# Reshaping an antibody interface on an amidase domain-containing protein

The antibody Fv in this tutorial covers a two-part surface of its target, an amidase domain-containing protein. One part is an N-terminal helix bearing charged side chains and tyrosines. The other is a glycine-rich loop that mixes hydrophobic and charged residues.

Target sequence: MRYERRQDAAYRAGQLAVTNLQAALALAGLVLPSLSNDGPVGCRGLVRLGGCSTDLANRLAEVIAAGAHALQDR

Starting Fv: VH: QVQLVQSGAEVKKPGASVKVSCKASGYTFTEHFMHWVRQAPGQGLEWMGNIDPEDGDTNYAEKFKNRVTMTRDTSISTAYMELSRLRSDDTAVYYCARESYYTLLGYWGQGTLVTVSS VL: DIVMTQSPLSLPVTPGEPASISCRSSQNLRYKDVPDFLEWYLQKPGQSPQLLIYKGSNRASGVPDRFSGSGSGTDFTLKISRVEAEDVGVYYCFQNRHSPGTFGQGTKVEIK

Predicted starting complex, target first:
Amino acid sequence: MRYERRQDAAYRAGQLAVTNLQAALALAGLVLPSLSNDGPVGCRGLVRLGGCSTDLANRLAEVIAAGAHALQDR
Amino acid sequence: QVQLVQSGAEVKKPGASVKVSCKASGYTFTEHFMHWVRQAPGQGLEWMGNIDPEDGDTNYAEKFKNRVTMTRDTSISTAYMELSRLRSDDTAVYYCARESYYTLLGYWGQGTLVTVSS
Amino acid sequence: DIVMTQSPLSLPVTPGEPASISCRSSQNLRYKDVPDFLEWYLQKPGQSPQLLIYKGSNRASGVPDRFSGSGSGTDFTLKISRVEAEDVGVYYCFQNRHSPGTFGQGTKVEIK
């Protein structure tokens, strides 16, 4: 029972993480085509980011770098 | 590299206790559950329980619940399994096995033979 | 407790030929939209078990592609497309979708 509740919590955390990441990517006009909630594994959450094109990876890197820089300027 | 190195073979009498250690290296010890599995001579594998080394939380198979204690010492990256009130049918090889991100029993120790005889 | 039933329990094989091992669970292992929590291990003579297949059909790192896992829910299969001498040992299925974790009885694969 307690084990299964931890599994359920891990699953829900994975769904939330996928939703949050999809929303953030959408703000940048990006889609990770293979993003999925692959957990739980035992009692732990797991999100698969999946494969993507090199162009998408570079664009993602640009967005992450810009965002990180903006946070430093606050 | 990930390594799980278990303590050496033990010979015990009925009624005694045994504590088997599993020293982990090559990864962050607290990130992955540790499982304990035993195998009596000529028999199959039997799951005993697991421990979350982060907080020490445990799950035991009902068969062992009143006789097994699983612990860990995070300062030396070591998990322990103690089985009390030993009987001859507790003679087995005892394994530790680590979860990974994608797997339940992804990496196994070398095993520890515990022999219980009068 | 979930009972995992393997068949056959003994499997003599000729090198180069295929082998197939069945594992059936007493309860459905499916959890929402997640692949089933079913693993396969090989225990070679005198060795610790080693992971072959995780989440029903994914090969563990370093496992040759002649090994494949399939099935879902309650019925699972491990196949070896062409058995080699190094594949002898006892094969086990395992679930931990429902606590406690439970193994199948094992299938001993031998060269005949």

Every structure and binding effect described here is a computational prediction, not a measurement. Numbering runs sequentially along each chain rather than following an antibody scheme.

Initially, heavy-chain Asp52 and Asp57 form salt bridges with arginines of the target helix, while the first light-chain CDR gathers around target Tyr11 and Pro40. Each round modifies the working design, meaning the best design so far, and is compared with it.

## The CDR3 loops and the target's glycine-rich loop

Round 1. One would expect the variant with heavy-chain Y101D and light-chain N96W to bind more tightly than the starting design. Heavy-chain Tyr101 only grazes the target loop, whereas aspartate makes a backbone hydrogen bond with target Arg44. Light-chain Asn96 hydrogen-bonds to target Tyr3; tryptophan holds that residue through a backbone bond and also lies against target Pro40, Val41 and Gly42.

A broad ring plausibly suits this nonpolar patch, though neither substitution can be credited alone. Both carry forward, despite the loss of the salt bridge between heavy-chain Asp52 and target Arg6.

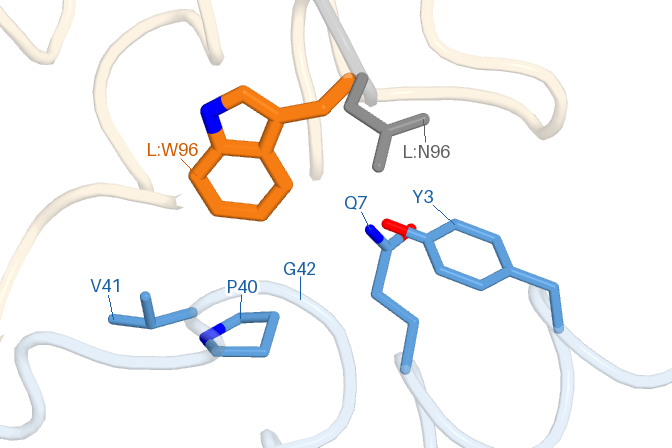
Light-chain N96W, with the old side chain gray, the new one orange, and target Tyr3, Gln7, Pro40, Val41 and Gly42 blue. Each close-up shows one of several predicted models, with close polar atoms joined by dashes; a bond that most other predictions lack is treated as absent in the text.

Round 2. Heavy-chain L104I is under evaluation, and the result is a looser predicted binder than the working design. Both isomers rest on target Val41, but light-chain Trp96 trades contact with target Pro40 for more with Tyr3, and heavy-chain Tyr102 loses its hydrogen bond to target Asp38. Branching nearer the backbone may unsettle the neighbors in this particular design.

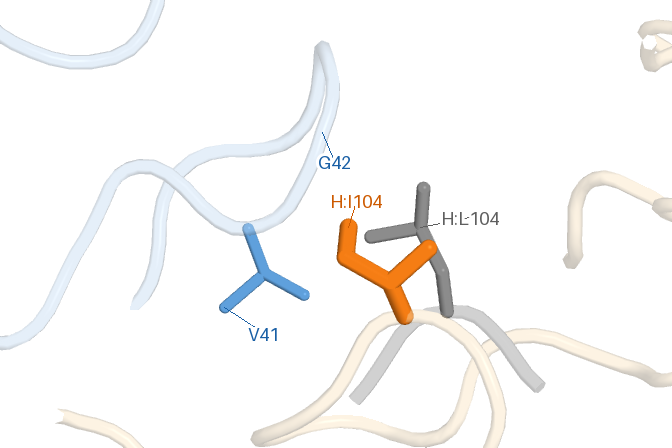
Heavy-chain L104I beside target Val41 and Gly42.

Round 3. Heavy-chain T103G with light-chain H98N: predicted binding deteriorates. Light-chain His98 hydrogen-bonds to target Glu4, while the shorter asparagine finds no lasting partner. Heavy-chain Thr103 has little contact to lose, yet nearby heavy-chain Glu99 and Ser100 both release target Arg44, perhaps because glycine makes their loop more flexible.

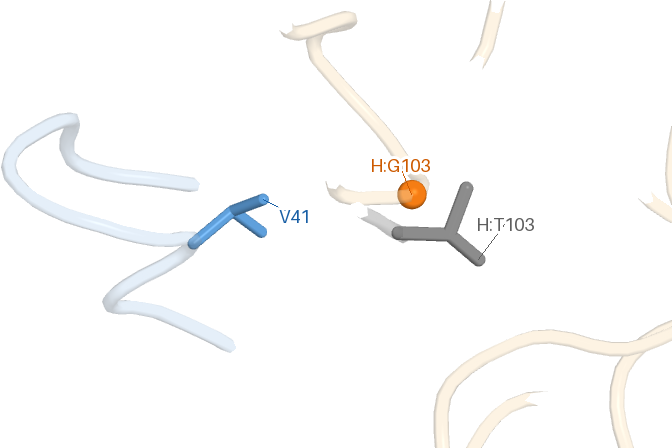
Heavy-chain T103G beside target Val41.

## Side chains flanking the helix and loop

Round 4. The heavy-chain D57Y/Y102M variant is expected to bind more weakly than the working design. Tyrosine at position 57 still reaches the helix but, being neutral, cannot keep aspartate's salt bridges with target Arg2 and Arg6. Methionine at 102 preserves packing against target Leu46 but has no hydroxyl to offer target Asp38. Both changes remove a partner for a charged group, a likely source of the decline.

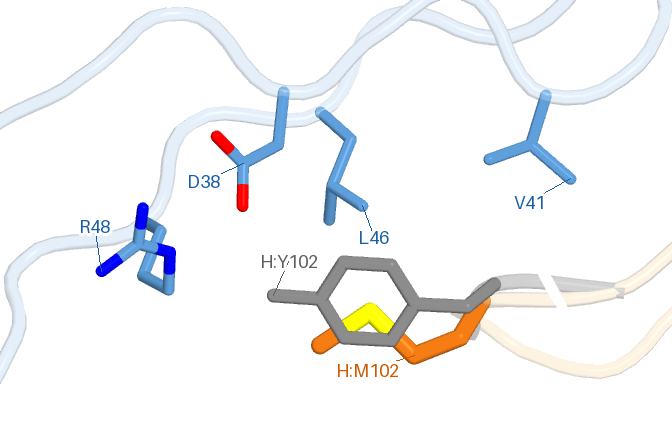
Heavy-chain Y102M among target Asp38, Val41, Leu46 and Arg48.

Round 5. The candidate is light-chain V34N/S99K, and it is modelled as a looser binder. Asparagine retains valine's contact with target Tyr11 and adds a hydrogen bond to the backbone of target Gly39. Lysine, however, gives up serine's packing against target Tyr3 and its backbone bond with target Glu4, suggesting that a long side chain fits poorly there.

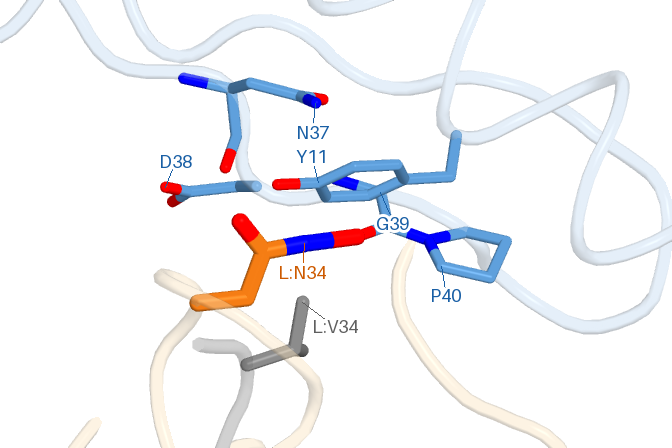
Light-chain V34N with target Tyr11 and the loop from Asn37 to Pro40.

Round 6. Heavy-chain F33Y: computed binding holds about steady. Either ring sits against target Cys43, and the added hydroxyl gains no target partner. Light-chain Ser99 loses its backbone bond with target Glu4 at little apparent cost. The working design keeps phenylalanine.

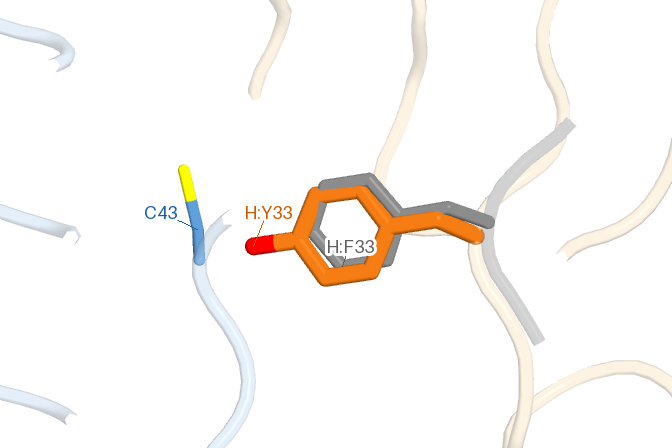
Heavy-chain F33Y beside target Cys43.

Round 7. With heavy-chain T58E and light-chain Y31N, one would expect weaker binding. The variant cannot be placed reliably on the target, so only the old contacts offer clues. Heavy-chain Thr58 merely brushes the helix, but light-chain Tyr31 hydrogen-bonds to target Asp8 and packs against target Asp8, Tyr11 and Pro40. Asparagine is probably too small to bridge helix and loop this way.

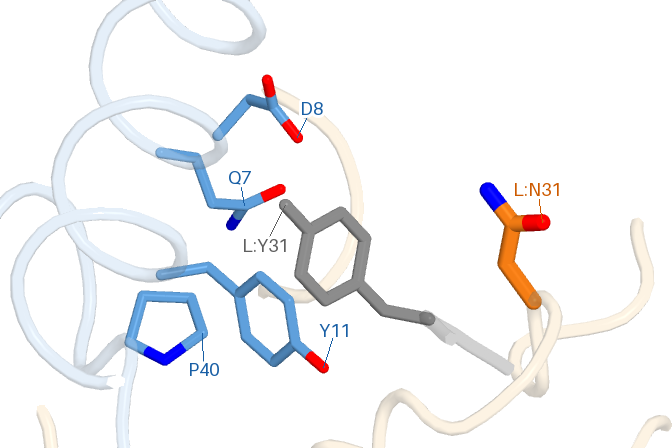
Light-chain Y31N laid onto the working design's pose, with target Gln7, Asp8, Tyr11 and Pro40.

Round 8. Heavy-chain D101S and light-chain K55M are tested together, giving a looser predicted binder. The serine variant lacks aspartate's backbone bond with target Arg44, and methionine has no amine to replace lysine's bond to the backbone of target Asp38. Heavy-chain Tyr102 also lets go of target Asp38, so the loop appears less securely held at both ends.

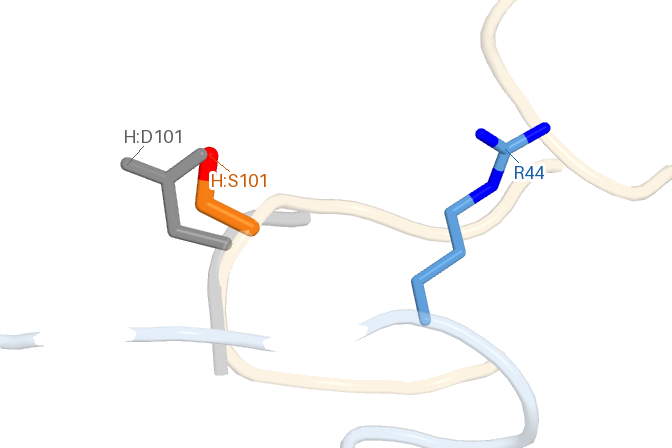
Heavy-chain D101S beside target Arg44.

## Around target Val41 and Arg44

Round 9. Heavy-chain H32F/F33M: predicted binding improves. Histidine at 32 has no persistent target contact, and phenylalanine only just reaches target Arg44. Methionine at 33 gives up the old ring's packing against target Cys43. These contacts do not explain the gain, but both substitutions join the working design.

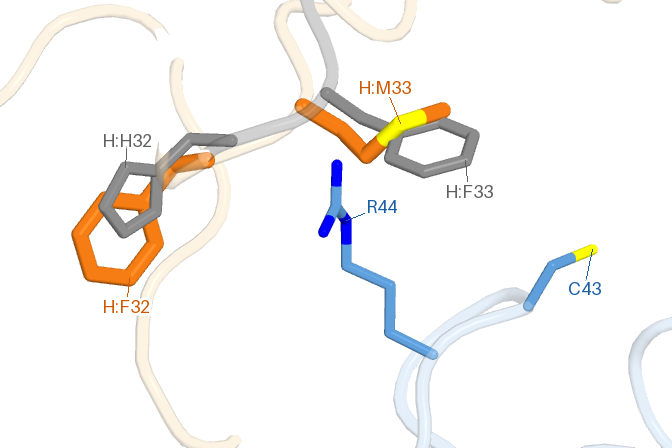
Heavy-chain H32F/F33M with target Cys43 and Arg44.

Round 10. A variant with heavy-chain T58E/D101I is expected to bind about as tightly as the working design. Position 58 keeps a backbone bond with target Arg2 with either side chain. Aspartate at 101 now only skims the loop, whereas isoleucine restores the backbone bond with target Arg44 and meets hydrophobic target Leu46. Losing the bond from heavy-chain Tyr102 to target Asp38 may offset this. Neither substitution is kept.

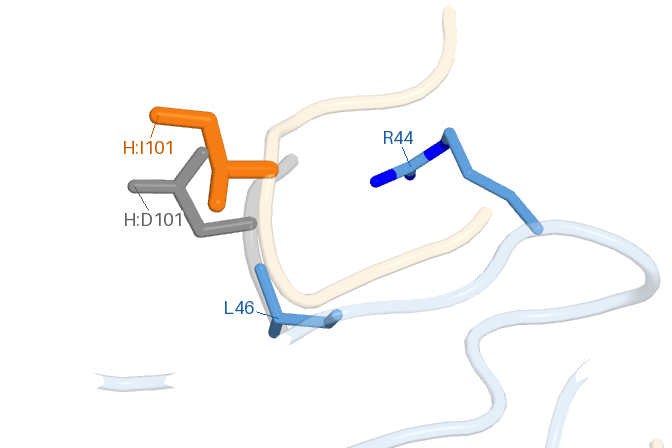
Heavy-chain D101I with target Arg44 and Leu46.

Round 11. Heavy-chain L104I is evaluated again, and this time the predicted affinity roughly matches the working design's. Contact with target Val41 persists, and light-chain Val34 picks up target Pro40. The losses of round 2 do not recur, illustrating that a substitution's effect can depend on the surrounding sequence. Leucine stays.

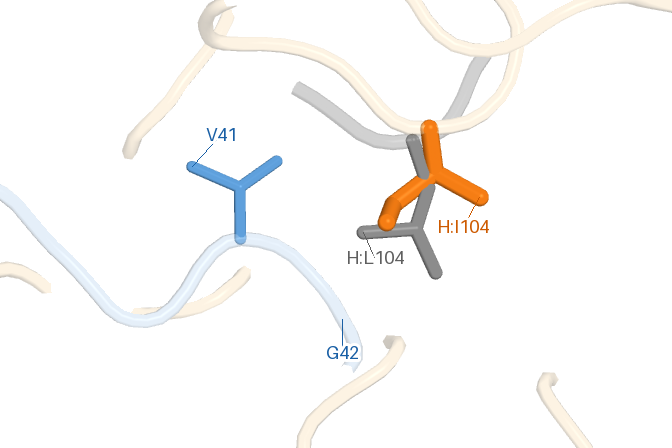
Heavy-chain L104I next to target Val41 and Gly42.

Round 12. Heavy-chain E99D with light-chain S99F: predicted binding deteriorates sharply. No trustworthy arrangement of the complex emerges, leaving the new contacts unknown. Beforehand, heavy-chain Glu99 lightly contacts target Val41 and Arg44, and light-chain Ser99 nestles against target Tyr3. Phenylalanine may crowd the helix, or the shorter acid may disturb the heavy-chain CDR3.

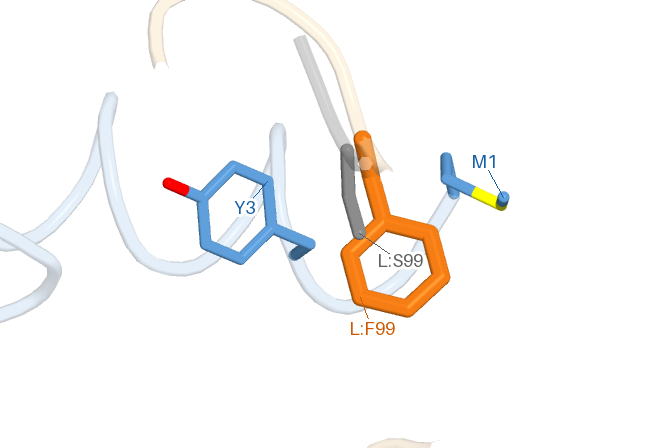
Light-chain S99F with target Met1 and Tyr3.

## The interface rim and the target helix

Round 13. One would expect light-chain G56V to tighten binding. Neither glycine nor valine makes lasting contact with the target, so the interface offers no direct explanation. Valine restricts backbone motion and might steady the second light-chain CDR. The substitution carries forward.

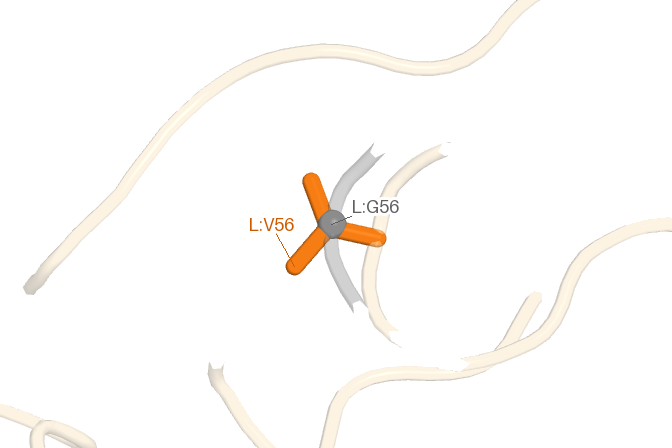
Light-chain G56V, with no target residue near enough to be drawn.

Round 14. The pair under evaluation is heavy-chain N59W and light-chain R97N, and it yields a looser modelled binder. Tryptophan exchanges a hydrogen bond to target Arg2 for packing against target Tyr3 and Arg6. The new light-chain asparagine loses arginine's bond to target Gln7, and heavy-chain Tyr102 disengages from target Asp38. The added packing seemingly cannot repay these polar losses.

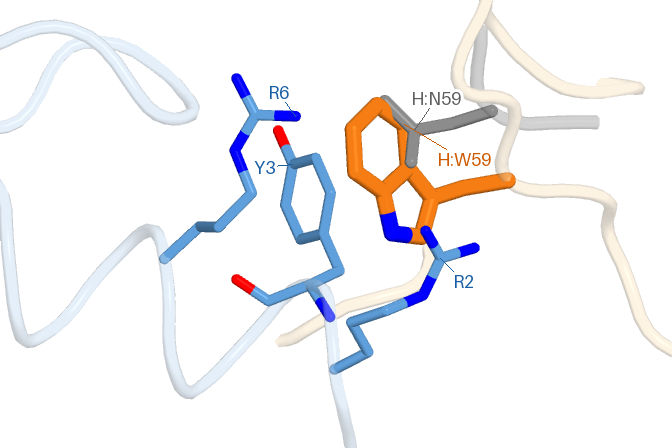
Heavy-chain N59W among target Arg2, Tyr3 and Arg6.

Round 15. Heavy-chain E31D with light-chain H98R: computed binding weakens. Arginine turns histidine's hydrogen bond with target Glu4 into a salt bridge, but light-chain Phe37 and Trp96 lose contacts with target Gln7. The shortened heavy-chain acid also forfeits a faint contact with target Arg44. Charges must shed water to pair, so the new bridge may be worth less than it appears.

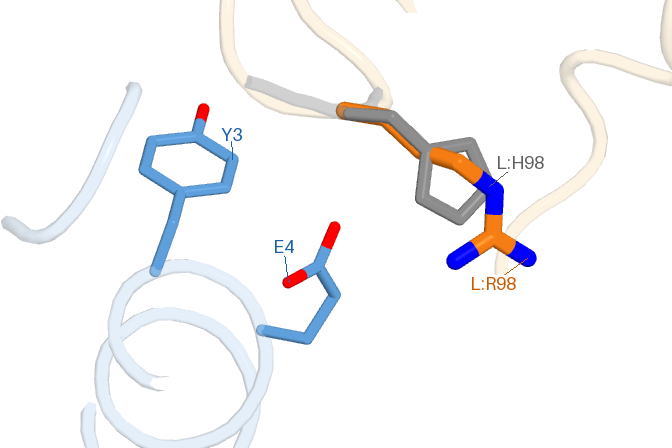
Light-chain H98R beside target Tyr3 and Glu4.

Round 16. The light-chain D33N/W96F variant is expected to bind more tightly than the working design. Asparagine at 33 gives up a hydrogen bond to target Tyr11. Phenylalanine at 96 keeps the backbone bonds with target Tyr3 and Gln7 but leans on Tyr3 instead of the loop. Meanwhile, light-chain Phe37 reaches target Gly42, and light-chain Ser99 gains a backbone bond with target Glu4.

The smaller ring may let its neighbors settle closer, although hydrogen bonds to target Arg2 and Asp38 are lost elsewhere and the two substitutions cannot be separated. Both are kept.

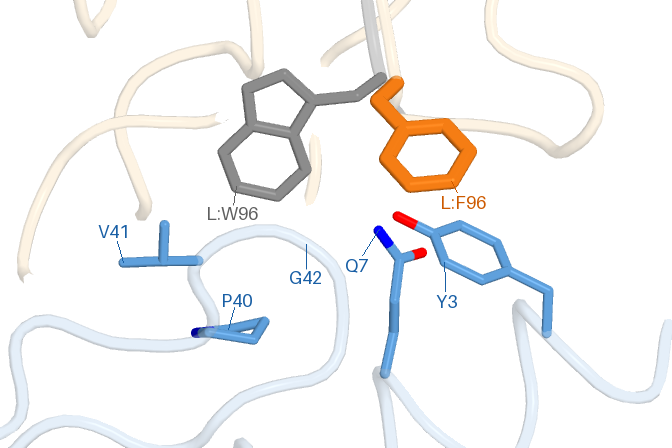
Light-chain W96F with target Tyr3, Gln7, Pro40, Val41 and Gly42.

## The whole interface

The best design carries heavy-chain H32F/F33M/Y101D and light-chain D33N/G56V/N96F. Its predicted binding is far better than the starting design's, with moderate confidence in the modelled interface.

Final Fv: VH: QVQLVQSGAEVKKPGASVKVSCKASGYTFTEFMMHWVRQAPGQGLEWMGNIDPEDGDTNYAEKFKNRVTMTRDTSISTAYMELSRLRSDDTAVYYCARESDYTLLGYWGQGTLVTVSS VL: DIVMTQSPLSLPVTPGEPASISCRSSQNLRYKNVPDFLEWYLQKPGQSPQLLIYKVSNRASGVPDRFSGSGSGTDFTLKISRVEAEDVGVYYCFQFRHSPGTFGQGTKVEIK

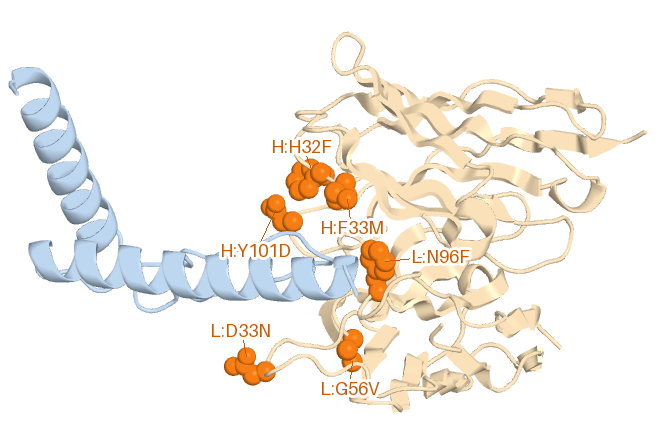
The final complex, with the target pale blue, the binder pale orange, and side chains that differ from the start as orange spheres.

Along the helix, the predictions favor an acid at heavy-chain 57 for target Arg2 and Arg6, and an aromatic ring at light-chain 96 near target Tyr3. They also favor keeping light-chain Arg97 and His98 as hydrogen-bond partners for target Gln7 and Glu4, a small residue at light-chain 99, and light-chain Tyr31 spanning helix and loop.

On the loop, they favor hydrophobic cover from light-chain Phe37 and heavy-chain Leu104, with heavy-chain Tyr102 serving both target Asp38 and Leu46. Target Arg44 ends up with packing from heavy-chain Phe32 and Met33, a salt bridge from heavy-chain Glu99, and backbone bonds from the next two residues.

The predictions argue against bulk at light-chain 99, replacing either key tyrosine, and trading established polar contacts for extra packing. These cautions come from paired substitutions, so each remains an inference about the individual position.